# Mutations in an antibody Fv against a bacterial dUTPase

The target was a bacterial deoxyuridine 5'-triphosphate nucleotidohydrolase (dUTPase): MKLKVINKSKHPLPKYETDGSSGMDLRANLDEDLVLKPLDRVLVPTGLYFEFEKGYEAQVRARSGLALKKGLGLPNGIGTIDSDYRGELKVILINMSIDDVVIEDGDRIAQVVFMKIEIPDIVEVEEISDTERSDGGFGHTGL

The starting binder was an antibody Fv: VH: QVQLVQSGAEVKKPGASVKVSCKAFGYTFTDAVIHWVRQAPGQGLEWVGWIFPEWDLTNYAQKFQGRVTMTRDTSISTAYMELSRLRSDDTAVYYCARFDGETGLMDIWGQGTMVTVSS VL: DIQMTQSPSSVSASVGDRVTIACRASESKLAILNWYQQRPGKAPQLLIYAATNLLSGVPSRFSGSGSGTDFTLTINSLQPEDFATYYCQQDYYSSLTFGGGTKLEIK

The two are predicted to dock like this:
């Protein structure tokens, strides 16, 4: 697929760092450093605007290195960007440590991953096929 | 299955204190922040503060500094909000609400506790 | 302190109408803006988080927009069950502020 990007940030376009990378790093686009006390949450701008085709979604995910180095977390509540969203990409960060944490301009604060999605044809039926687990419900065997 | 269950309604006189409980079910209590939000009859929502049970860390709205204390008992997965020196304008429904750090959402609310302050 | 101004304070509308509710913060580009629905006698329920993201299970007729200090909740085809009070809420460095609320009445 083709990703069109308007870059209003002070930083280079994101890129895949290796051939095996599933995501691209997003950078903070800040005029000044942000100081986060324990459990502070902030909405961090990236200066990036995406356009991509229907049939795909973008997911914003935490970077494991950020958690290890700075104690920063990415709440799961920002995760999905629909193909019709045209606003600035912003990242919610939370300080999950007991120490103050500083976010600096250009810090790699999250990664974005693109996924192809299926939009099924919905067919209403009166019966569905049986399986060994079809009426077992949640918590049936294998837990 | 995730739910917050609050203690029952209370009637207090001015100058007294009240302690409202909020018991968590269906998740690891120490993993999430508990917010307290109140609503006076016919009025809007007003944030009181939050507690993070893992660290016993609190943050109170400025209006309530010096009158509110938030605590927890991790052995029974219960958070508490105590409000002292009660006034008639403290009459409200007090809600606890979970902020889940994993989802980033405040989507689970207790049923509310009515606190009535009257002489 | 952040001040949240929500307008209008009440609105009457008919089923099928498009309704728009505004929320303005006094300061804070870095704040997280959320929207809640509260039906009479019930706890608030989250509708939209981070200005534009619908919570799972919220009908697509609800949408949020805006950034910075000016935000809008839109209901594009009002249904009878949408009769409720709506609150914007700002999260700024983990301190919360609610707007004054907008009571939506079906005429």

The target site combined strands, bearing hydrophobic L34, L39, V42, I92 and I94 alongside charged D40 and R41, with loops around L30, G77 and M96. Binder residues are marked VH or VL, and numbering is sequential along each chain. Every structure and every effect on binding came from computation, not experiment. Each step was made on the baseline, the best design up to that point.

## Step 1: VL L30->Q / VL Y93->P

The starting Fv could not be placed reliably on the target, so these residues, in CDR-L1 and CDR-L3, had no assignable contacts. The variant was predicted to bind less strongly and was dropped. Its placement was also uncertain, leaving no structural explanation.

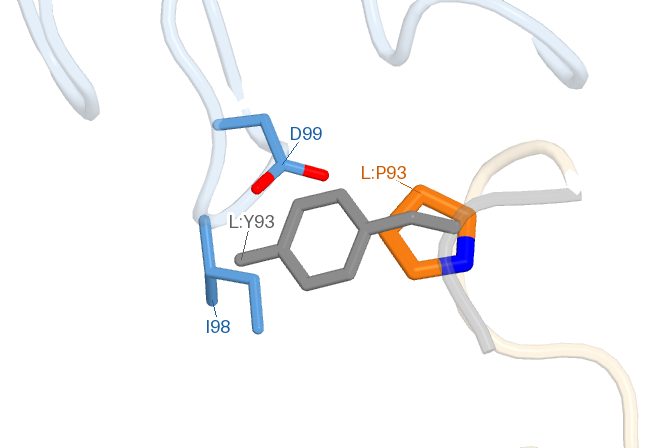
VL Y93->P near target I98 and D99, with the old binder laid onto the new pose, the old side chain gray, the new one orange and target residues blue. These views use one predicted model apiece and draw its polar contacts as dashes; some don't hold up in repeat predictions, and the text doesn't count them.

## Step 2: VL L30->Y / VL Y49->D

The same leucine was mutated along with a framework tyrosine, again without known contacts. Swapping in this pair was expected to make a far stronger binder, and it became the baseline.

The Fv now had a well-defined pose. VL Y30 lay against target L30, L34 and P45 and made a backbone hydrogen bond with target L43, while VL D49 found no stable partner. This suggested that the ring's fit on a hydrophobic patch mattered, although neither mutation was tested alone.

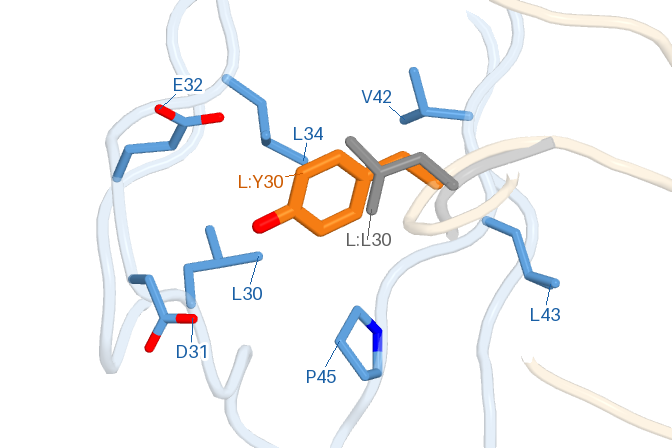
VL L30->Y among target L30, L34, L43 and P45.

## Step 3: VH G101->L

This CDR-H3 glycine only grazed target P75. Here leucine raised predicted binding and was carried forward. It rested against target L39 and M96, so the gain probably came from burying hydrophobic surface that glycine, lacking a side chain, could not cover.

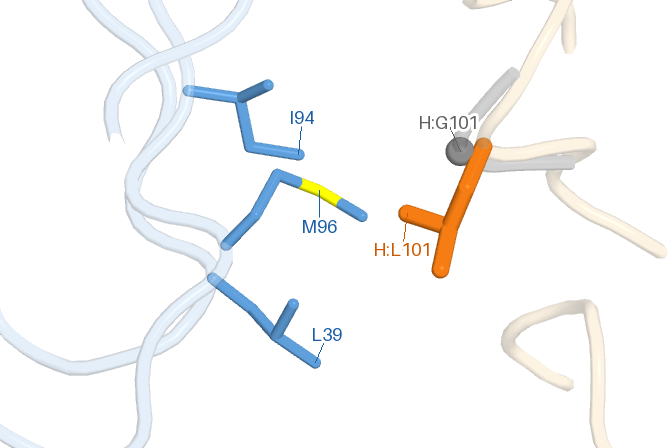
VH G101->L with target L39, I94 and M96.

## Step 4: VH W55->F / VL Y93->L

VH W55, in CDR-H2, covered target P38, L39, S97 and I98. VL Y93 lay on target D40 and V42, with a backbone hydrogen bond to R41. The variant was predicted to bind far less strongly, so the baseline stood.

VL L93 kept the tyrosine's contacts, and VL Y30 gained a hydrogen bond to the target D31 backbone. VH F55, however, reached only target I98, making the smaller ring a plausible contributor to the loss.

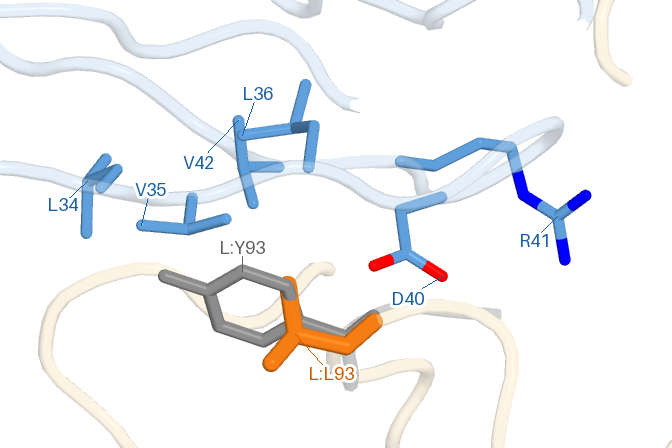
VL Y93->L beside target D40, R41 and V42.

## Step 5: VH L101->V / VL Y30->I

VH L101 contacted target L39 and M96, and VL Y30 covered target L30, L34 and P45. Swapping in these beta-branched residues left a weaker predicted binder, which was set aside.

VH V101 traded target L39 for I94. VL I30 kept the backbone bond but, of that patch, touched only target L34. The shorter reach apparently outweighed new contacts from VH G104 to target R41 and VL I32 to target V42.

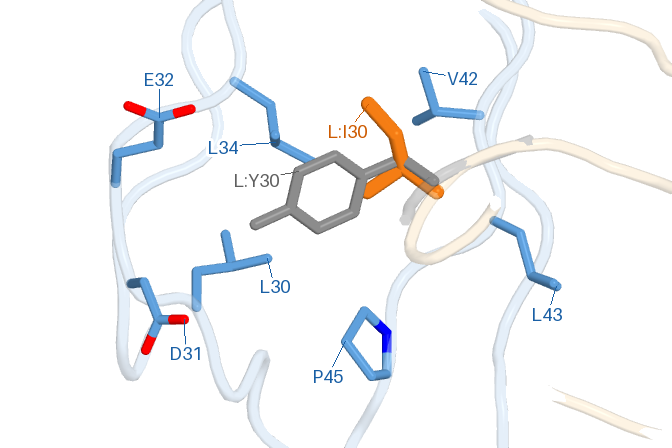
VL Y30->I among target L30, L34, L43 and P45.

## Step 6: VH L101->V / VL A31->P

VH L101 spanned target L39 and M96, whereas VL A31 just brushed target L43. Here the mutations sharply lowered computed binding and were dropped.

Valine retained only target M96, and proline added no contact. VL S94 lost its hydrogen bonds to the target L39 and R41 backbone, though CDR-H3 gained others. Reduced packing, a proline-constrained loop, or both could have been responsible.

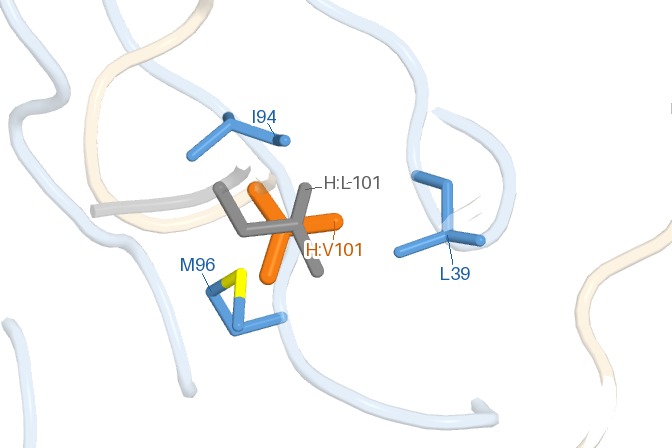
VH L101->V with target L39, I94 and M96.

## Step 7: VL A31->S

This alanine made only glancing contact with target L43. The serine variant was predicted to bind about as strongly, and alanine stayed. Serine was just as peripheral, so its hydroxyl probably had little to engage.

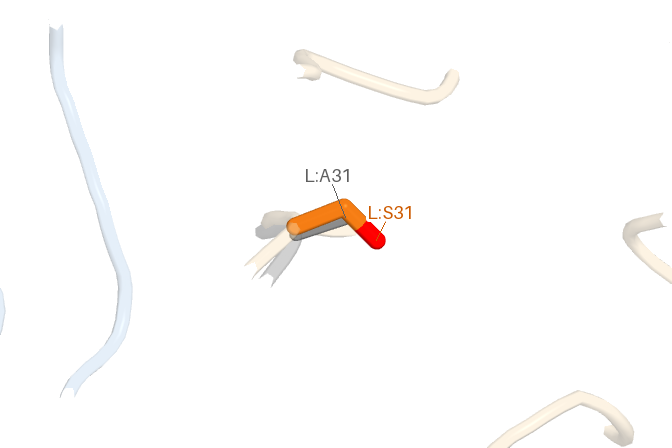
VL A31->S, with no target residue close enough to be drawn.

## Step 8: VH W55->M / VL Y30->M

These rings covered separate target patches, the first around L39 and I98, the second around L34. Swapping in methionines was expected to leave a much weaker binder, and neither was kept.

VH M55 held only target I98, VL M30 lost target L30, and VH L101 came away from target M96. Flexible chains probably replaced the broad aromatic surfaces poorly.

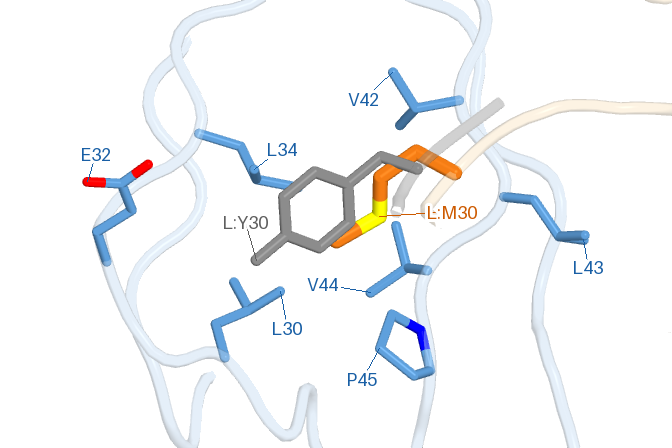
VL Y30->M among target L30, L34, L43 and P45.

## Step 9: VH F52->S / VL D49->Y

VH F52 rested on target L39. VL D49, here returned to its starting tyrosine, had no persistent contact. The pair raised predicted binding and became the baseline.

VH S52 hardly reached target L39, but VL Y49 lay against target G77 and I78 and hydrogen-bonded to the G77 backbone. Elsewhere, VH H35 gained a hydrogen bond to target R41, VL D91 packed against that arginine, and VH F99 met target I94. VL Y93 and VL S94 lost their hydrogen bonds to the target backbone. The tyrosine may have anchored another loop while serine let the Fv settle differently, but their effects were not separated.

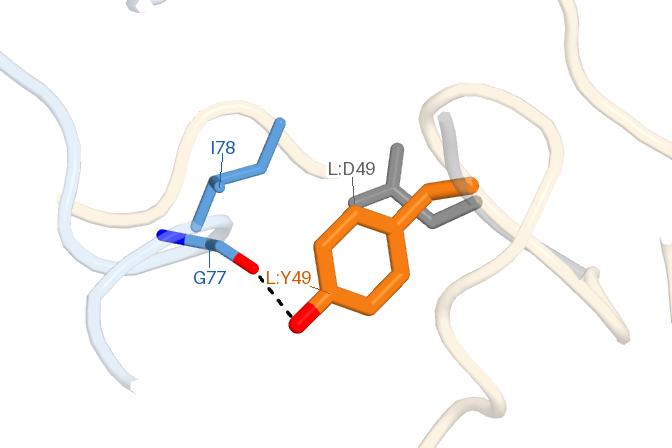
VL D49->Y beside target G77 and I78.

## Step 10: VH W55->D / VL Y93->L

VH W55 now covered target L39, M96, S97 and I98, and VL Y93 touched target D40 and V42. The variant was predicted to bind less strongly and was dropped.

VL L93 added target L36 and a backbone bond to R41, but VH D55 made no lasting contact and VL Y30 lost target V42. A short, charged aspartate probably suited the tryptophan's largely nonpolar patch poorly.

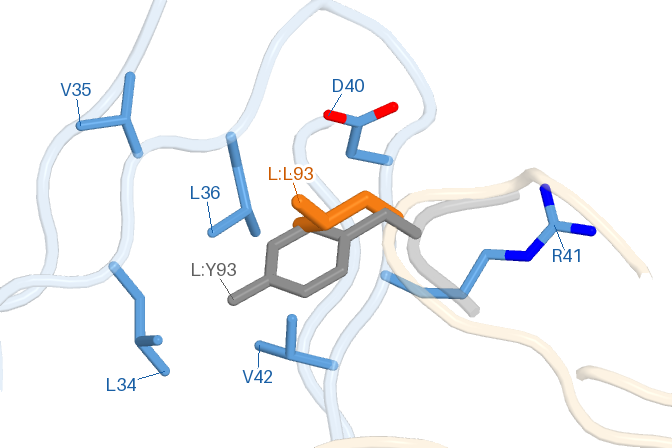
VL Y93->L with target L36, D40, R41 and V42.

## Step 11: VH E102->L / VL I32->F

VH E102 made a backbone hydrogen bond with target N76, and VL I32 sat against target R41 and I92. Swapping in leucine and phenylalanine gave a far weaker predicted binder, leaving the baseline unchanged. No reliable pose emerged, so crowding by the larger ring remained only a guess.

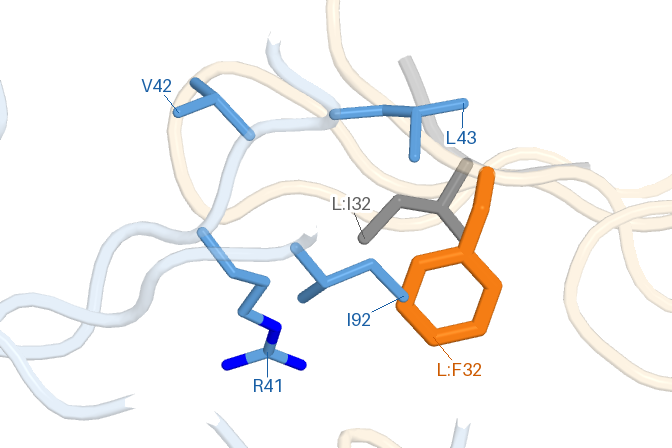
VL I32->F near target R41 and I92, with the variant laid onto the earlier design's pose.

## Step 12: VH W55->L / VL Y93->K

The tryptophan spanned target L39 and M96 through I98, while the tyrosine touched target D40 and V42. Here the mutations kept modelled binding roughly steady, and the baseline was retained.

VH L55 contacted only target L39, and VL Y30 lost target V42. VL K93, however, preserved the tyrosine's packing and added hydrogen bonds to the target V35 and R41 backbone. These bonds, perhaps helped by a positive charge near target D40, may have offset the lost packing.

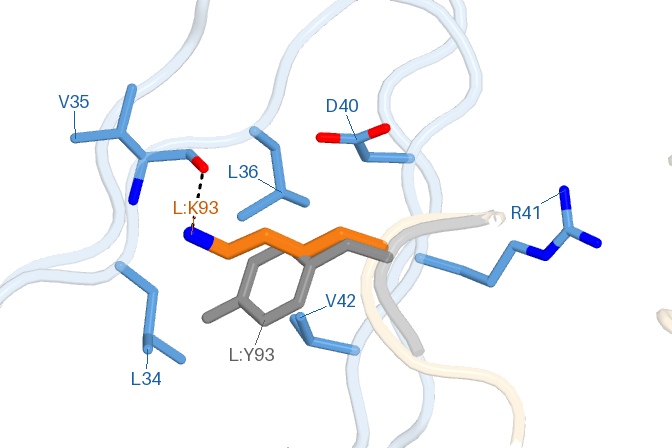
VL Y93->K with target V35, D40, R41 and V42.

## Step 13: VH S52->V / VH L101->M

VH S52 skimmed target L39, and VH L101 lay on target L39 and M96. The variant was predicted to bind far less strongly and was discarded.

Both new residues, along with VH V33, packed against target L39, and methionine exchanged target M96 for I94. Target R41 lost its hydrogen bond from VH H35 and its packing with VL S94. Extra bulk around target L39 may have disturbed the fit at this nearby arginine.

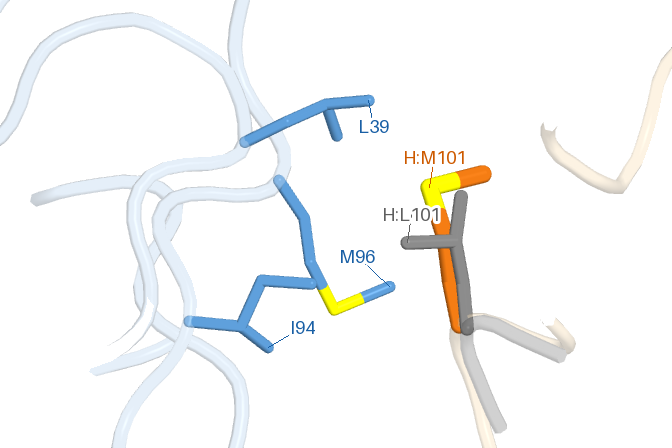
VH L101->M with target L39, I94 and M96.

## Step 14: VH F99->R / VL D91->F

VH F99 lay against target R41 and I94, and VL D91 formed a salt bridge with the same arginine. Swapping in this pair was expected to leave a far weaker binder, and the baseline held.

The variant could not be placed with confidence. Removing the counter-charge to target R41 while bringing another positive charge close was a likely cause.

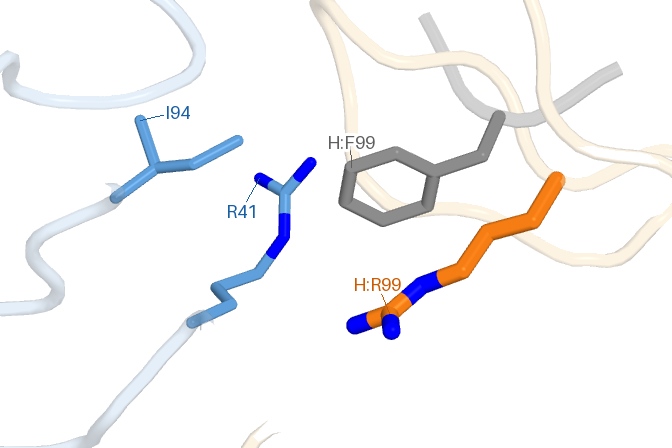
VH F99->R with target R41 and I94.

## Step 15: VH V33->I / VL Y30->V

VH V33, in CDR-H1, scarcely met target L39, while VL Y30 covered target L30, L34, V42 and P45. Here the mutations lowered predicted binding and were not kept.

VH I33 gained packing on target L39. VL V30 kept the backbone bond to target L43 but lost target L30 and P45, again suggesting that this patch favored a broad side chain.

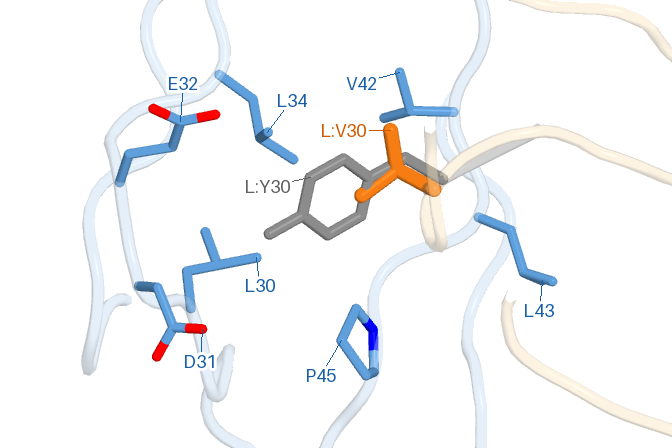
VL Y30->V among target L30, L34, V42 and P45.

## Step 16: VL A31->L / VL Y49->E

VL A31 grazed target L43, and VL Y49 engaged target G77 and I78. The variant was computed to bind much less strongly and was dropped.

Leucine stayed peripheral, while glutamate gave up the loop for a salt bridge with target R41. VL Y93 and VL S94 regained hydrogen bonds to the target backbone, but VH H35, F99 and E102 lost their respective interactions with target R41, I94 and N76. The new salt bridge apparently could not pay for this rearrangement.

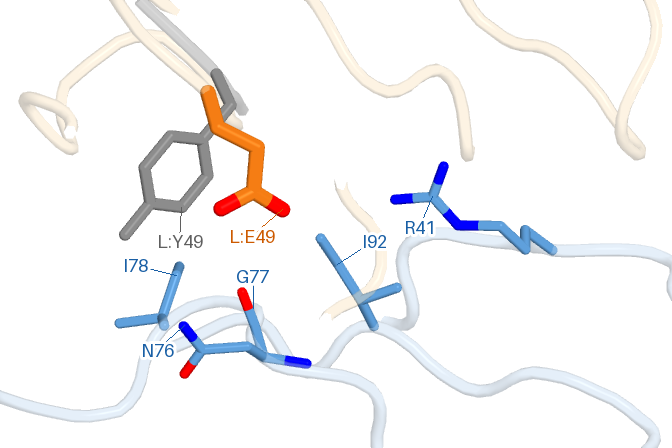
VL Y49->E with target R41, G77 and I78.

## Step 17: VH F99->E / VH G104->E

In CDR-H3, VH F99 contacted target R41 and I94, and VH G104 lightly touched target P75. Swapping in glutamates left a far weaker predicted binder, which was not kept.

Without a dependable pose, contacts could not explain the result. Burying carboxylates in place of a ring and a compact glycine may have cost more than any attraction to target R41 repaid.

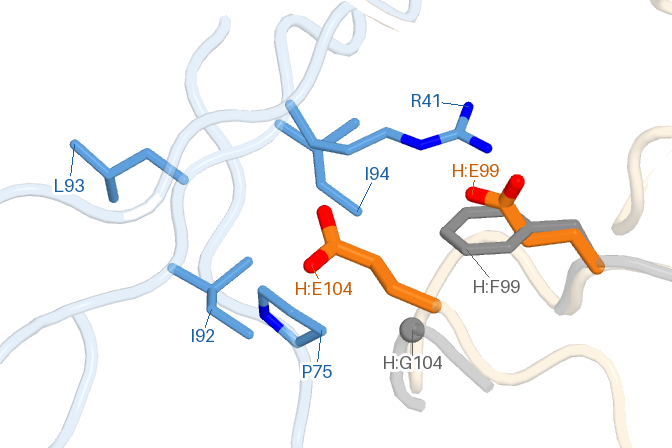
VH F99->E / VH G104->E near target R41, P75 and I94, with the variant laid onto the earlier design's pose.

## The resulting design

The best design was the baseline from step 9: VH: QVQLVQSGAEVKKPGASVKVSCKAFGYTFTDAVIHWVRQAPGQGLEWVGWISPEWDLTNYAQKFQGRVTMTRDTSISTAYMELSRLRSDDTAVYYCARFDLETGLMDIWGQGTMVTVSS VL: DIQMTQSPSSVSASVGDRVTIACRASESKYAILNWYQQRPGKAPQLLIYAATNLLSGVPSRFSGSGSGTDFTLTINSLQPEDFATYYCQQDYYSSLTFGGGTKLEIK

It carried VH F52->S / VH G101->L / VL L30->Y, with VL position 49 back at its original tyrosine. Its interface was confidently modelled, and it was predicted to bind far more strongly than the start.

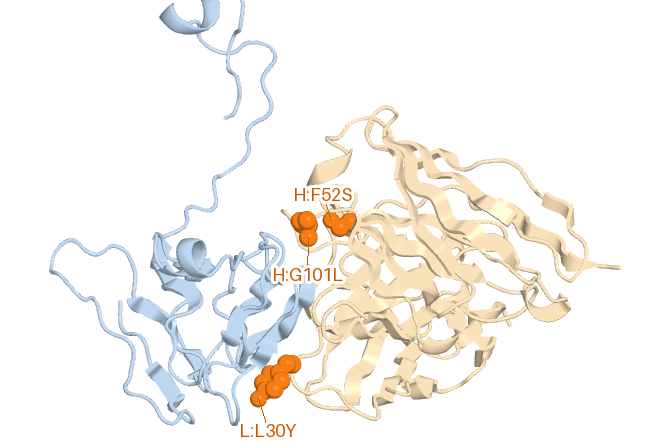
The whole final complex, with the target pale blue, the binder pale orange and the side chains that differ from the start as orange spheres.

## What the predictions favored

The predictions favored broad cover of the target's hydrophobic patches: tyrosine at VL 30 over target L30, L34, V42 and P45, leucine at VH 101 across target L39 and M96, and tyrosine at VL 49 on target G77 and I78, the last paired with a small serine at VH 52. Only the leucine's benefit was isolated. Tryptophan suited VH 55, although leucine there was tolerated alongside lysine at VL 93.

They also favored surrounding target R41 with a carboxylate at VL D91, a hydrogen-bond partner at VH H35, and nonpolar packing from VH F99 and VL I32. Backbone bonds from VH E102 and T103 to target N76 and G77, and a salt bridge from VL K29 to target D31, extended the modelled interface.

The changes to avoid, all inferred from paired mutations, were smaller side chains at VL 30, valine or methionine at VH 101, charge at VH 99, and mutations that disturbed the residues around target R41.